Designing an antibody Fv against a HigA family antitoxin

The target was a HigA family addiction module antitoxin from Bacteroidota, possibly one domain of the full protein: MKQLKLNLWIIIKEETMAKRDVFPDHPGIILKEEFLDQLNIKPGTLAAAIGVSRDRISEIVKGKREITPDTALRLAAFFDMSPDFWMNLQNHYDLVMAERKFSVKVVRAIKLRSRSIIRPQVEQRA

The starting design was an antibody Fv: VH: QVQLQESGAELMKPGASVKLSCKTSGYNIYYAYMEWLKQRPGHGLEWVGEISSLDGSIKYNEKFKGRATFTADTSSNMAYMQLSSLTTEDSAIYYCARRILAFKYLFGYWGQGTSVTVSS VL: DIVMTQSPSSLSVSAGEKVTLSCKSSQSLLKEHWNMNLLAWYQQKPGQAPKLLIYGASTRYSGVPDRFTGSGSGTDFTLTISSVQAEDLAVYYCQNNLTEPPTFGAGTKLELK

Here is the predicted structure of the unmutated complex.
Amino acid sequence: MKQLKLNLWIIIKEETMAKRDVFPDHPGIILKEEFLDQLNIKPGTLAAAIGVSRDRISEIVKGKREITPDTALRLAAFFDMSPDFWMNLQNHYDLVMAERKFSVKVVRAIKLRSRSIIRPQVEQRA
Amino acid sequence: QVQLQESGAELMKPGASVKLSCKTSGYNIYYAYMEWLKQRPGHGLEWVGEISSLDGSIKYNEKFKGRATFTADTSSNMAYMQLSSLTTEDSAIYYCARRILAFKYLFGYWGQGTSVTVSS
Amino acid sequence: DIVMTQSPSSLSVSAGEKVTLSCKSSQSLLKEHWNMNLLAWYQQKPGQAPKLLIYGASTRYSGVPDRFTGSGSGTDFTLTISSVQAEDLAVYYCQNNLTEPPTFGAGTKLELK
Repeated sequence: MKQLKLNLWIIIKEETMAKRDVFPDHPGIILKEEFLDQLNIKPGTLAAAIGVSRDRISEIVKGKREITPDTALRLAAFFDMSPDFWMNLQNHYDLVMAERKFSVKVVRAIKLRSRSIIRPQVEQRA
Repeated sequence: QVQLQESGAELMKPGASVKLSCKTSGYNIYYAYMEWLKQRPGHGLEWVGEISSLDGSIKYNEKFKGRATFTADTSSNMAYMQLSSLTTEDSAIYYCARRILAFKYLFGYWGQGTSVTVSS
Repeated sequence: DIVMTQSPSSLSVSAGEKVTLSCKSSQSLLKEHWNMNLLAWYQQKPGQAPKLLIYGASTRYSGVPDRFTGSGSGTDFTLTISSVQAEDLAVYYCQNNLTEPPTFGAGTKLELK
């Protein structure tokens, strides 16, 4: 009974955490809406200026392609900002999307094994 | 449709602290640079500072450093400003705003403002 | 801090007139990397929050009528309203967004006769 109630609490807490996350915009949507549209720059013009293919930028702004460290460095130089900005956007997107797909059962099982393993020897008798 | 909803008017005594809130909707505060601005009658607009969850930066105008404290809660999409050691010169309308990311300090979206009155 | 000086402090005009508001900065607002003057204009109607009108000295923000024109460079900037409407009654602020802290002018109050 306590183990079942604890497991239900863990499930409810993690579903609540997932529901509290607002859907992240793909970093490419941020690039399009907050940068290209505001500065009146077409994706093809950006691609030429930073020395990458038009398809790379087109796929990024459509949300079909990630921003790699190479692309982040080029964007940072063009927009006069830290490459960390772009990498932070991509990292956040990747983690949130991974969390939404990740099995709640796997998380629960790992937490239960961690509790079992990290406990002092006295708790082994319980 | 991005909206910023600020907390209600505050009546304060000198020396007290006030905490103002700004709820964002239609935008994830994690990506926002949230700005705070002060407007006194006859003195125009003054930047108080900014907070970003994206890079963890917090910046204060030197005029408010040590008295203003910014926090943000990404789980509730809320930004907060606490202002301590209030004087009558702190009587103003305080705005939260959101920066347009391509520019530093360009304020594309504004809350409706919170009136703070400090009287002895 | 960059000081922003606006003139006149108030202006009273008839509907349909052309008006020009002046903004001067104590230092150049040119961002050399972009060859862009980082100067913004805001409109604040009575009882409302400011609204962004112009950025980059001359670019209209989304939804801003084309009767609003920003111009100027370096330290001298103007906002021109080609034909003033009743709804244009407001205080207009210019803002430096090149440096920290960003700074605002004292505003120009536009009134209709």

The site was largely helical, with the target's I30, E34, F35, Q38 and L39 in one stretch, F79 in another, and D84, F85, N88, L89 and H92 further along. Loop residues R20 to D25 and D80 completed it. Binder residues carry VH or VL here and are numbered sequentially along each chain; residues without a prefix belong to the target.

All structures and binding effects described here were computed, and none was measured. Each trial was built on, and compared with, the best design up to that point, called the reference.

Trial 1. VH L101P + VL E32S changed a CDR-H3 leucine that lay against E34 and F35, and a CDR-L1 glutamate with no lasting hold on the target. The pair ranked level with the reference and was not kept. Proline met the same residues as leucine, and serine stayed out of contact. A compact nonpolar ring was apparently enough to cover this part of the helix.

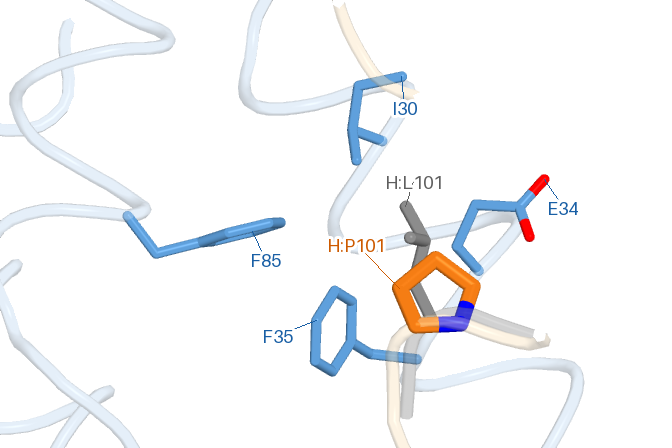
VH L101P near I30, E34, F35 and F85, with the old side chain in gray, the new one in orange and target residues in blue. Only one of the repeated predictions is pictured each time, with dashes for its possible hydrogen bonds; the text follows the consensus of the predictions, so the two can differ.

Trial 2. VH I100G + VH F103L altered CDR-H3 where isoleucine rested on Q38 and phenylalanine on L39. The prediction hardly moved, and the reference stayed. Glycine gave up Q38, while leucine still reached L39. This suggested that the Q38 contact was worth little and that L39 did not need an aromatic partner.

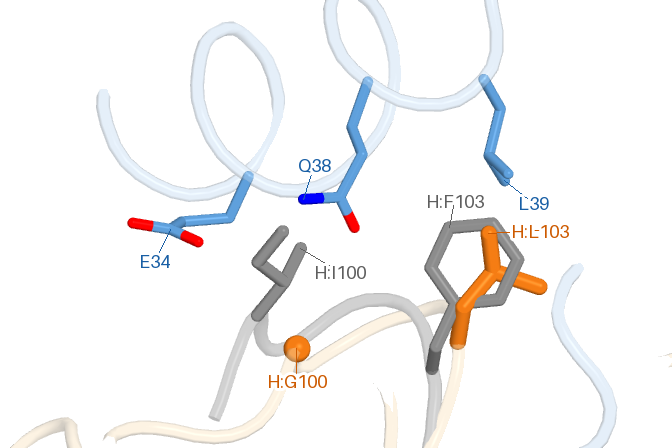
VH I100G + VH F103L with E34, Q38 and L39.

Trial 3. VH Y31G removed a CDR-H1 tyrosine that touched P24, L89 and H92 and hydrogen-bonded to the D25 backbone. The design ranked about the same and was set aside. Glycine only grazed F85 and L89, but the Fv repositioned, with VH N28 bonding to the F23 backbone and VH N77 meeting V22. Those gains may have offset the lost ring.

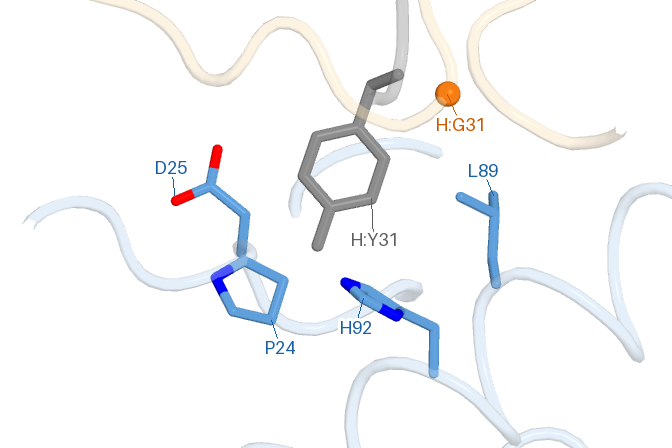
VH Y31G with P24, D25, L89 and H92.

Trial 4. VH Y31W put a larger ring in place of that same tyrosine beside P24, D25, L89 and H92. It came out ahead in the prediction and became the reference. Tryptophan kept L89 and reached I30 and E34, while VH Y30 took over P24 and the D25 backbone bond, and VH N28 formed a backbone-to-backbone bond with R20. The broad indole probably helped by bridging nonpolar surface on separate helices while its neighbor covered the tyrosine's former partners.

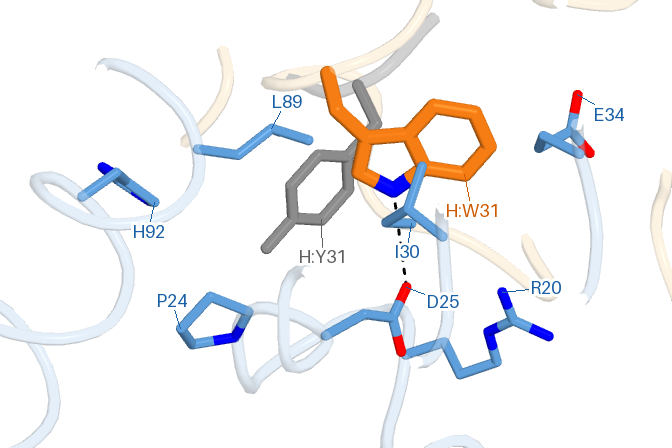
VH Y31W with R20, P24, D25, I30, E34, L89 and H92.

Trial 5. VH G26R replaced a CDR-H1 glycine whose backbone hydrogen-bonded to D21. The ranking was essentially unchanged, so glycine remained. Arginine found no stable partner despite the acidic residues in that target loop, the Fv moved, and VH N28 lost its bonds to R20 and D21. These peripheral bonds seemed to contribute little.

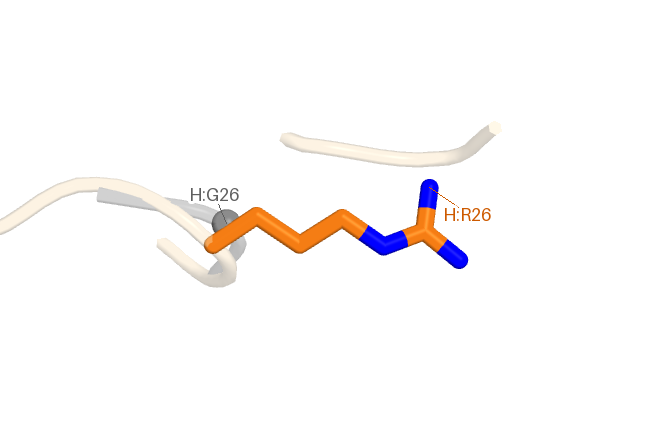
VH G26R, with the old binder laid onto the new pose and no target residue near enough to draw.

Trial 6. VH G26K + VH I100T changed the glycine bonded to D21 and the isoleucine against Q38. This design tied with the reference and went no further. Lysine did not engage the target, whereas threonine, branched like isoleucine, still lay against Q38. The binding position changed, separating VH N28 from R20 and VH Y30 from P24 and D25, with no evident net cost.

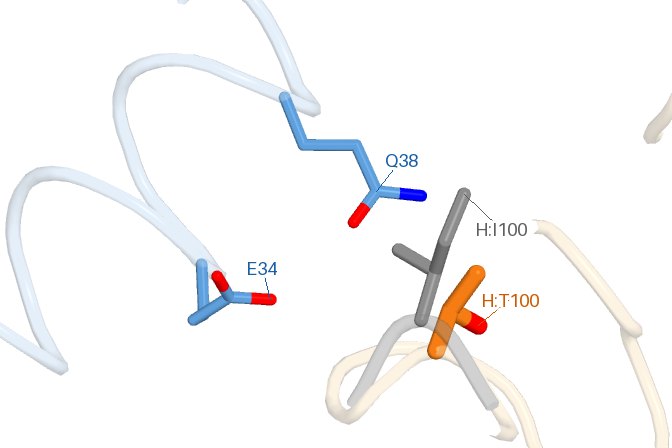
VH I100T with E34 and Q38.

Trial 7. VH L54T shortened a CDR-H2 leucine that sat against F85, N88 and L89. It ranked neither better nor worse and was dropped. Threonine retained F85 and bonded to N88 through its backbone. VH Y30 left P24 and D25 for the N88 backbone, and VH N28 let go of R20. New hydrogen bonds may have compensated for the smaller nonpolar surface.

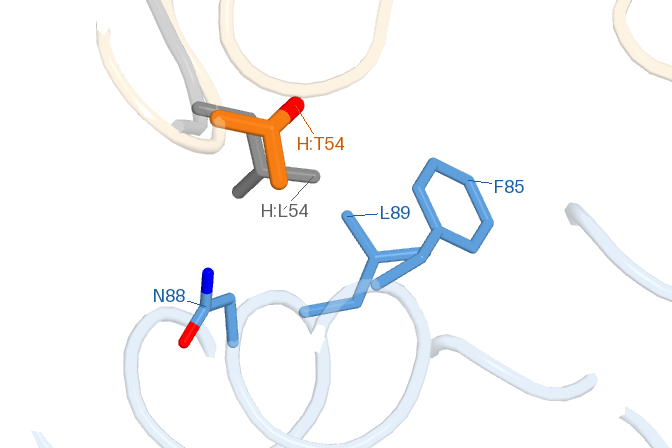
VH L54T with F85, N88 and L89.

Trial 8. VH Y30P took out the tyrosine that now touched P24, L89 and H92 and bonded to the D25 backbone. The prediction showed no real difference, and the reference stood. Proline held only H92, and as the Fv resettled, CDR-H1 lost its bonds to R20 and D21 while VH Y33 met F85. Keeping H92 covered and gaining an aromatic contact may have balanced the losses.

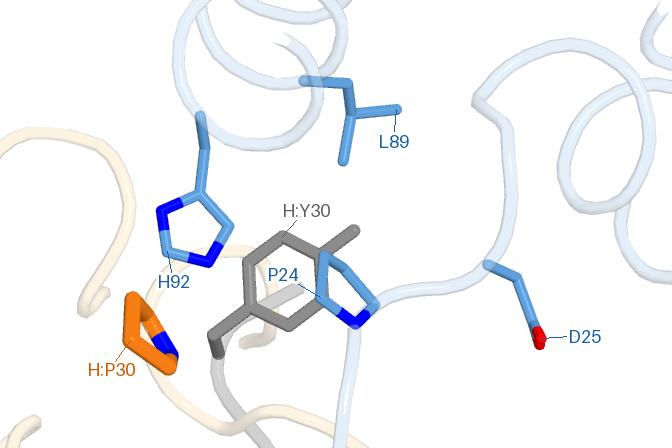
VH Y30P with P24, D25, L89 and H92.

Trial 9. VH S53L enlarged a CDR-H2 serine that made no persistent contact with the target. The design ranked better and became the reference, now carrying VH Y31W + VH S53L. Leucine did not engage the target either. Instead, VH Y30 gained I30, VH L54 exchanged F85 for H92, and the CDR-H1 bonds to D21 disappeared. The effect was presumably indirect, perhaps through the seating of the loops, but the contacts did not establish a cause.

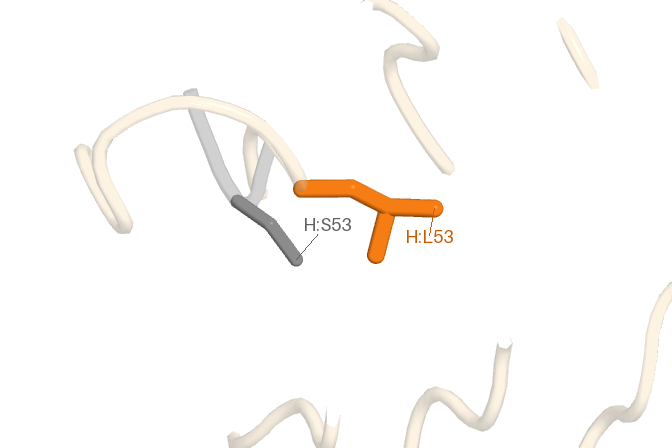
VH S53L, with no target residue near enough to draw.

Trial 10. VH L101G + VH F103I changed the leucine then lying against E34, F35 and F85, and the phenylalanine on L39. The pair came out far behind and was rejected. Glycine offered only a backbone-to-backbone bond with E34, while isoleucine kept L39. The Fv shifted, and VH A102 lost L39 as VH W31 gained F85. Since VH P101 and VH L103 had been tolerated, uncovering F35 and loosening the loop with glycine was the likelier cause, although neither mutation was tested alone.

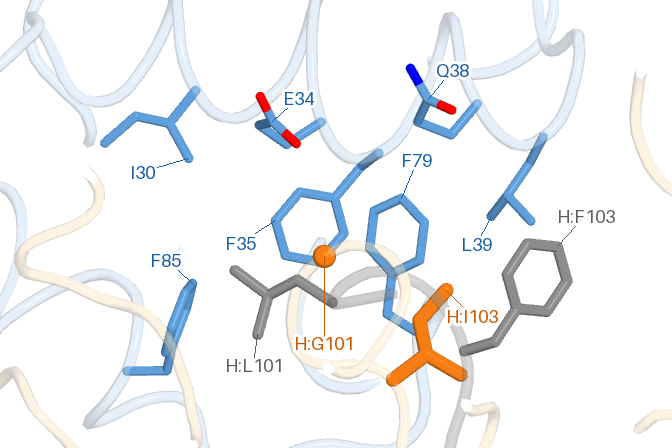
VH L101G + VH F103I with I30, E34, F35, Q38, L39, F79 and F85.

Trial 11. VH Y30K put a positive charge in place of the tyrosine spanning P24, I30, L89 and H92 and bonding to the D25 backbone. It ranked worse, so tyrosine stayed. Lysine settled on nothing, and VH W31 lost E34. Proline had at least preserved H92, albeit in an earlier reference; a flexible, charged side chain probably preferred solvent and left this patch bare.

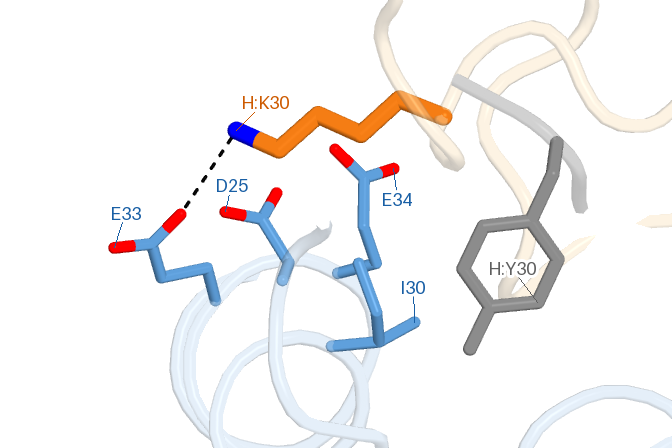
VH Y30K with D25, I30, E33 and E34, the old binder laid onto the new pose.

Trial 12. VH A102L added bulk to the CDR-H3 alanine tucked against F35 and L39. The mutant fell behind the reference and was discarded. Leucine kept those partners and added F79, but the Fv was displaced. VH Y30 lost I30 and its D25 bond, VH L54 moved from H92 to F85, and VH G26 regained D21. Fitting the larger side chain here probably disturbed the rest of the interface.

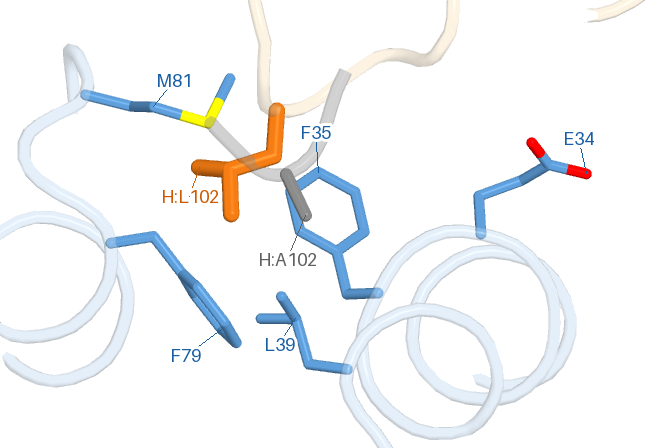
VH A102L with E34, F35, L39, F79 and M81.

Trial 13. VH G26A + VH L54F changed a glycine now free of the target and the leucine against N88, L89 and H92. The design ranked far worse and was not carried forward. Alanine brushed D21, and phenylalanine kept N88 and H92 but missed L89. VH Y30 lost I30, while the VH L101 backbone bonded to E34. Larger residues at VH 26 had been neutral earlier, which cast suspicion on the rigid ring at VH 54 without isolating it.

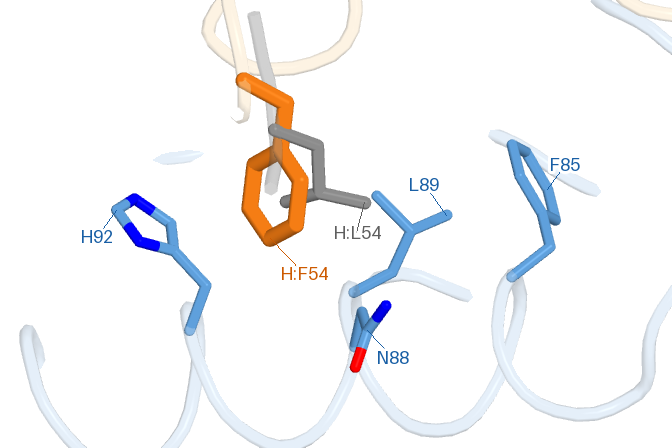
VH L54F with F85, N88, L89 and H92.

Trial 14. VH D55T + VL Y55N replaced a CDR-H2 aspartate at the fringe of N88 and a framework tyrosine hydrogen-bonded to Q38. The outcome was a draw, leaving the reference in place. Neither new residue held on to the target. VH Y30 lost P24, D25 and I30, but VH W31 bonded to D25, and VH L54 gained F85 and a backbone bond to N88. The Q38 bond looked dispensable, at least amid these exchanges.

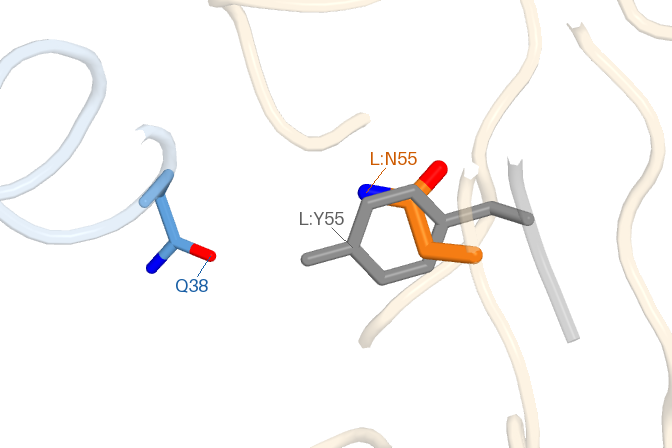
VL Y55N with Q38.

Trial 15. VH L54Y, on its own, introduced an aromatic ring where leucine met N88, L89 and H92. It came out behind in the prediction, and leucine was retained. Tyrosine touched only L89, and VH Y30 again lost I30. Together with the threonine and phenylalanine trials, this suggested that the helix surface accommodated a small or medium side chain more readily than a large, flat one.

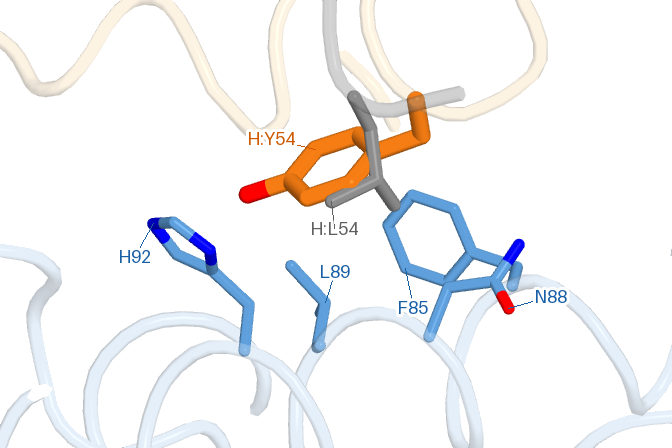
VH L54Y with F85, N88, L89 and H92.

Trial 16. VH Y27K + VH D55L changed a CDR-H1 tyrosine only loosely near D21, D25 and E34, and the aspartate that skimmed N88. The pair ranked better and became the reference. Lysine formed a salt bridge with E34, and leucine lay against D84 and F85. VH N28 and VH W31 bonded to D25, VH L54 traded H92 for F85, and VH Y30 released I30 and L89. Pairing a charge with E34 and replacing an acid near D84 with nonpolar surface were both plausible gains, but their shares could not be separated.

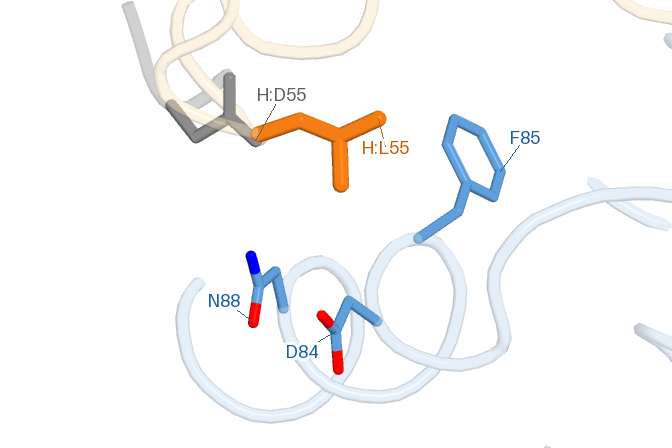
VH D55L with D84, F85 and N88.

The best design overall carried VH Y27K + VH Y31W + VH S53L + VH D55L. It ranked far better than the start, and its interface was predicted with confidence: VH: QVQLQESGAELMKPGASVKLSCKTSGKNIYWAYMEWLKQRPGHGLEWVGEISLLLGSIKYNEKFKGRATFTADTSSNMAYMQLSSLTTEDSAIYYCARRILAFKYLFGYWGQGTSVTVSS VL: DIVMTQSPSSLSVSAGEKVTLSCKSSQSLLKEHWNMNLLAWYQQKPGQAPKLLIYGASTRYSGVPDRFTGSGSGTDFTLTISSVQAEDLAVYYCQNNLTEPPTFGAGTKLELK

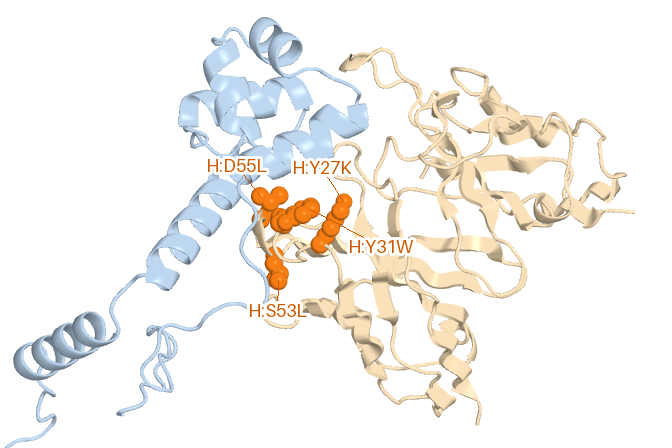
The final complex, with the target in pale blue, the binder in pale orange and the side chains that differ from the start as orange spheres.

For this target, the predictions favored nonpolar cover across the helices, with polar partners alongside. That meant tryptophan at VH 31 against I30, E34 and L89, leucine or proline at VH 101 over F35, a small alanine at VH 102, and a hydrophobic residue at VH 103 on L39. In CDR-H2 they favored leucine at VH 53, apparently as indirect support, and a modest side chain such as leucine at VH 54. Lysine at VH 27 facing E34 and leucine at VH 55 over F85 were favored as a pair.

VH Y30 covered H92 and joined VH N28 and VH W31 in bonding to D25. VL K31 and VL H33 at D80, and VL W34 at F79, were present in both the starting and final designs but were never varied. Contacts with Q38 and with R20 and D21 appeared expendable. The predictions argued against lysine at VH 30, extra bulk at VH 102 and tyrosine at VH 54, and, from paired mutations only, against phenylalanine at VH 54 and glycine at VH 101.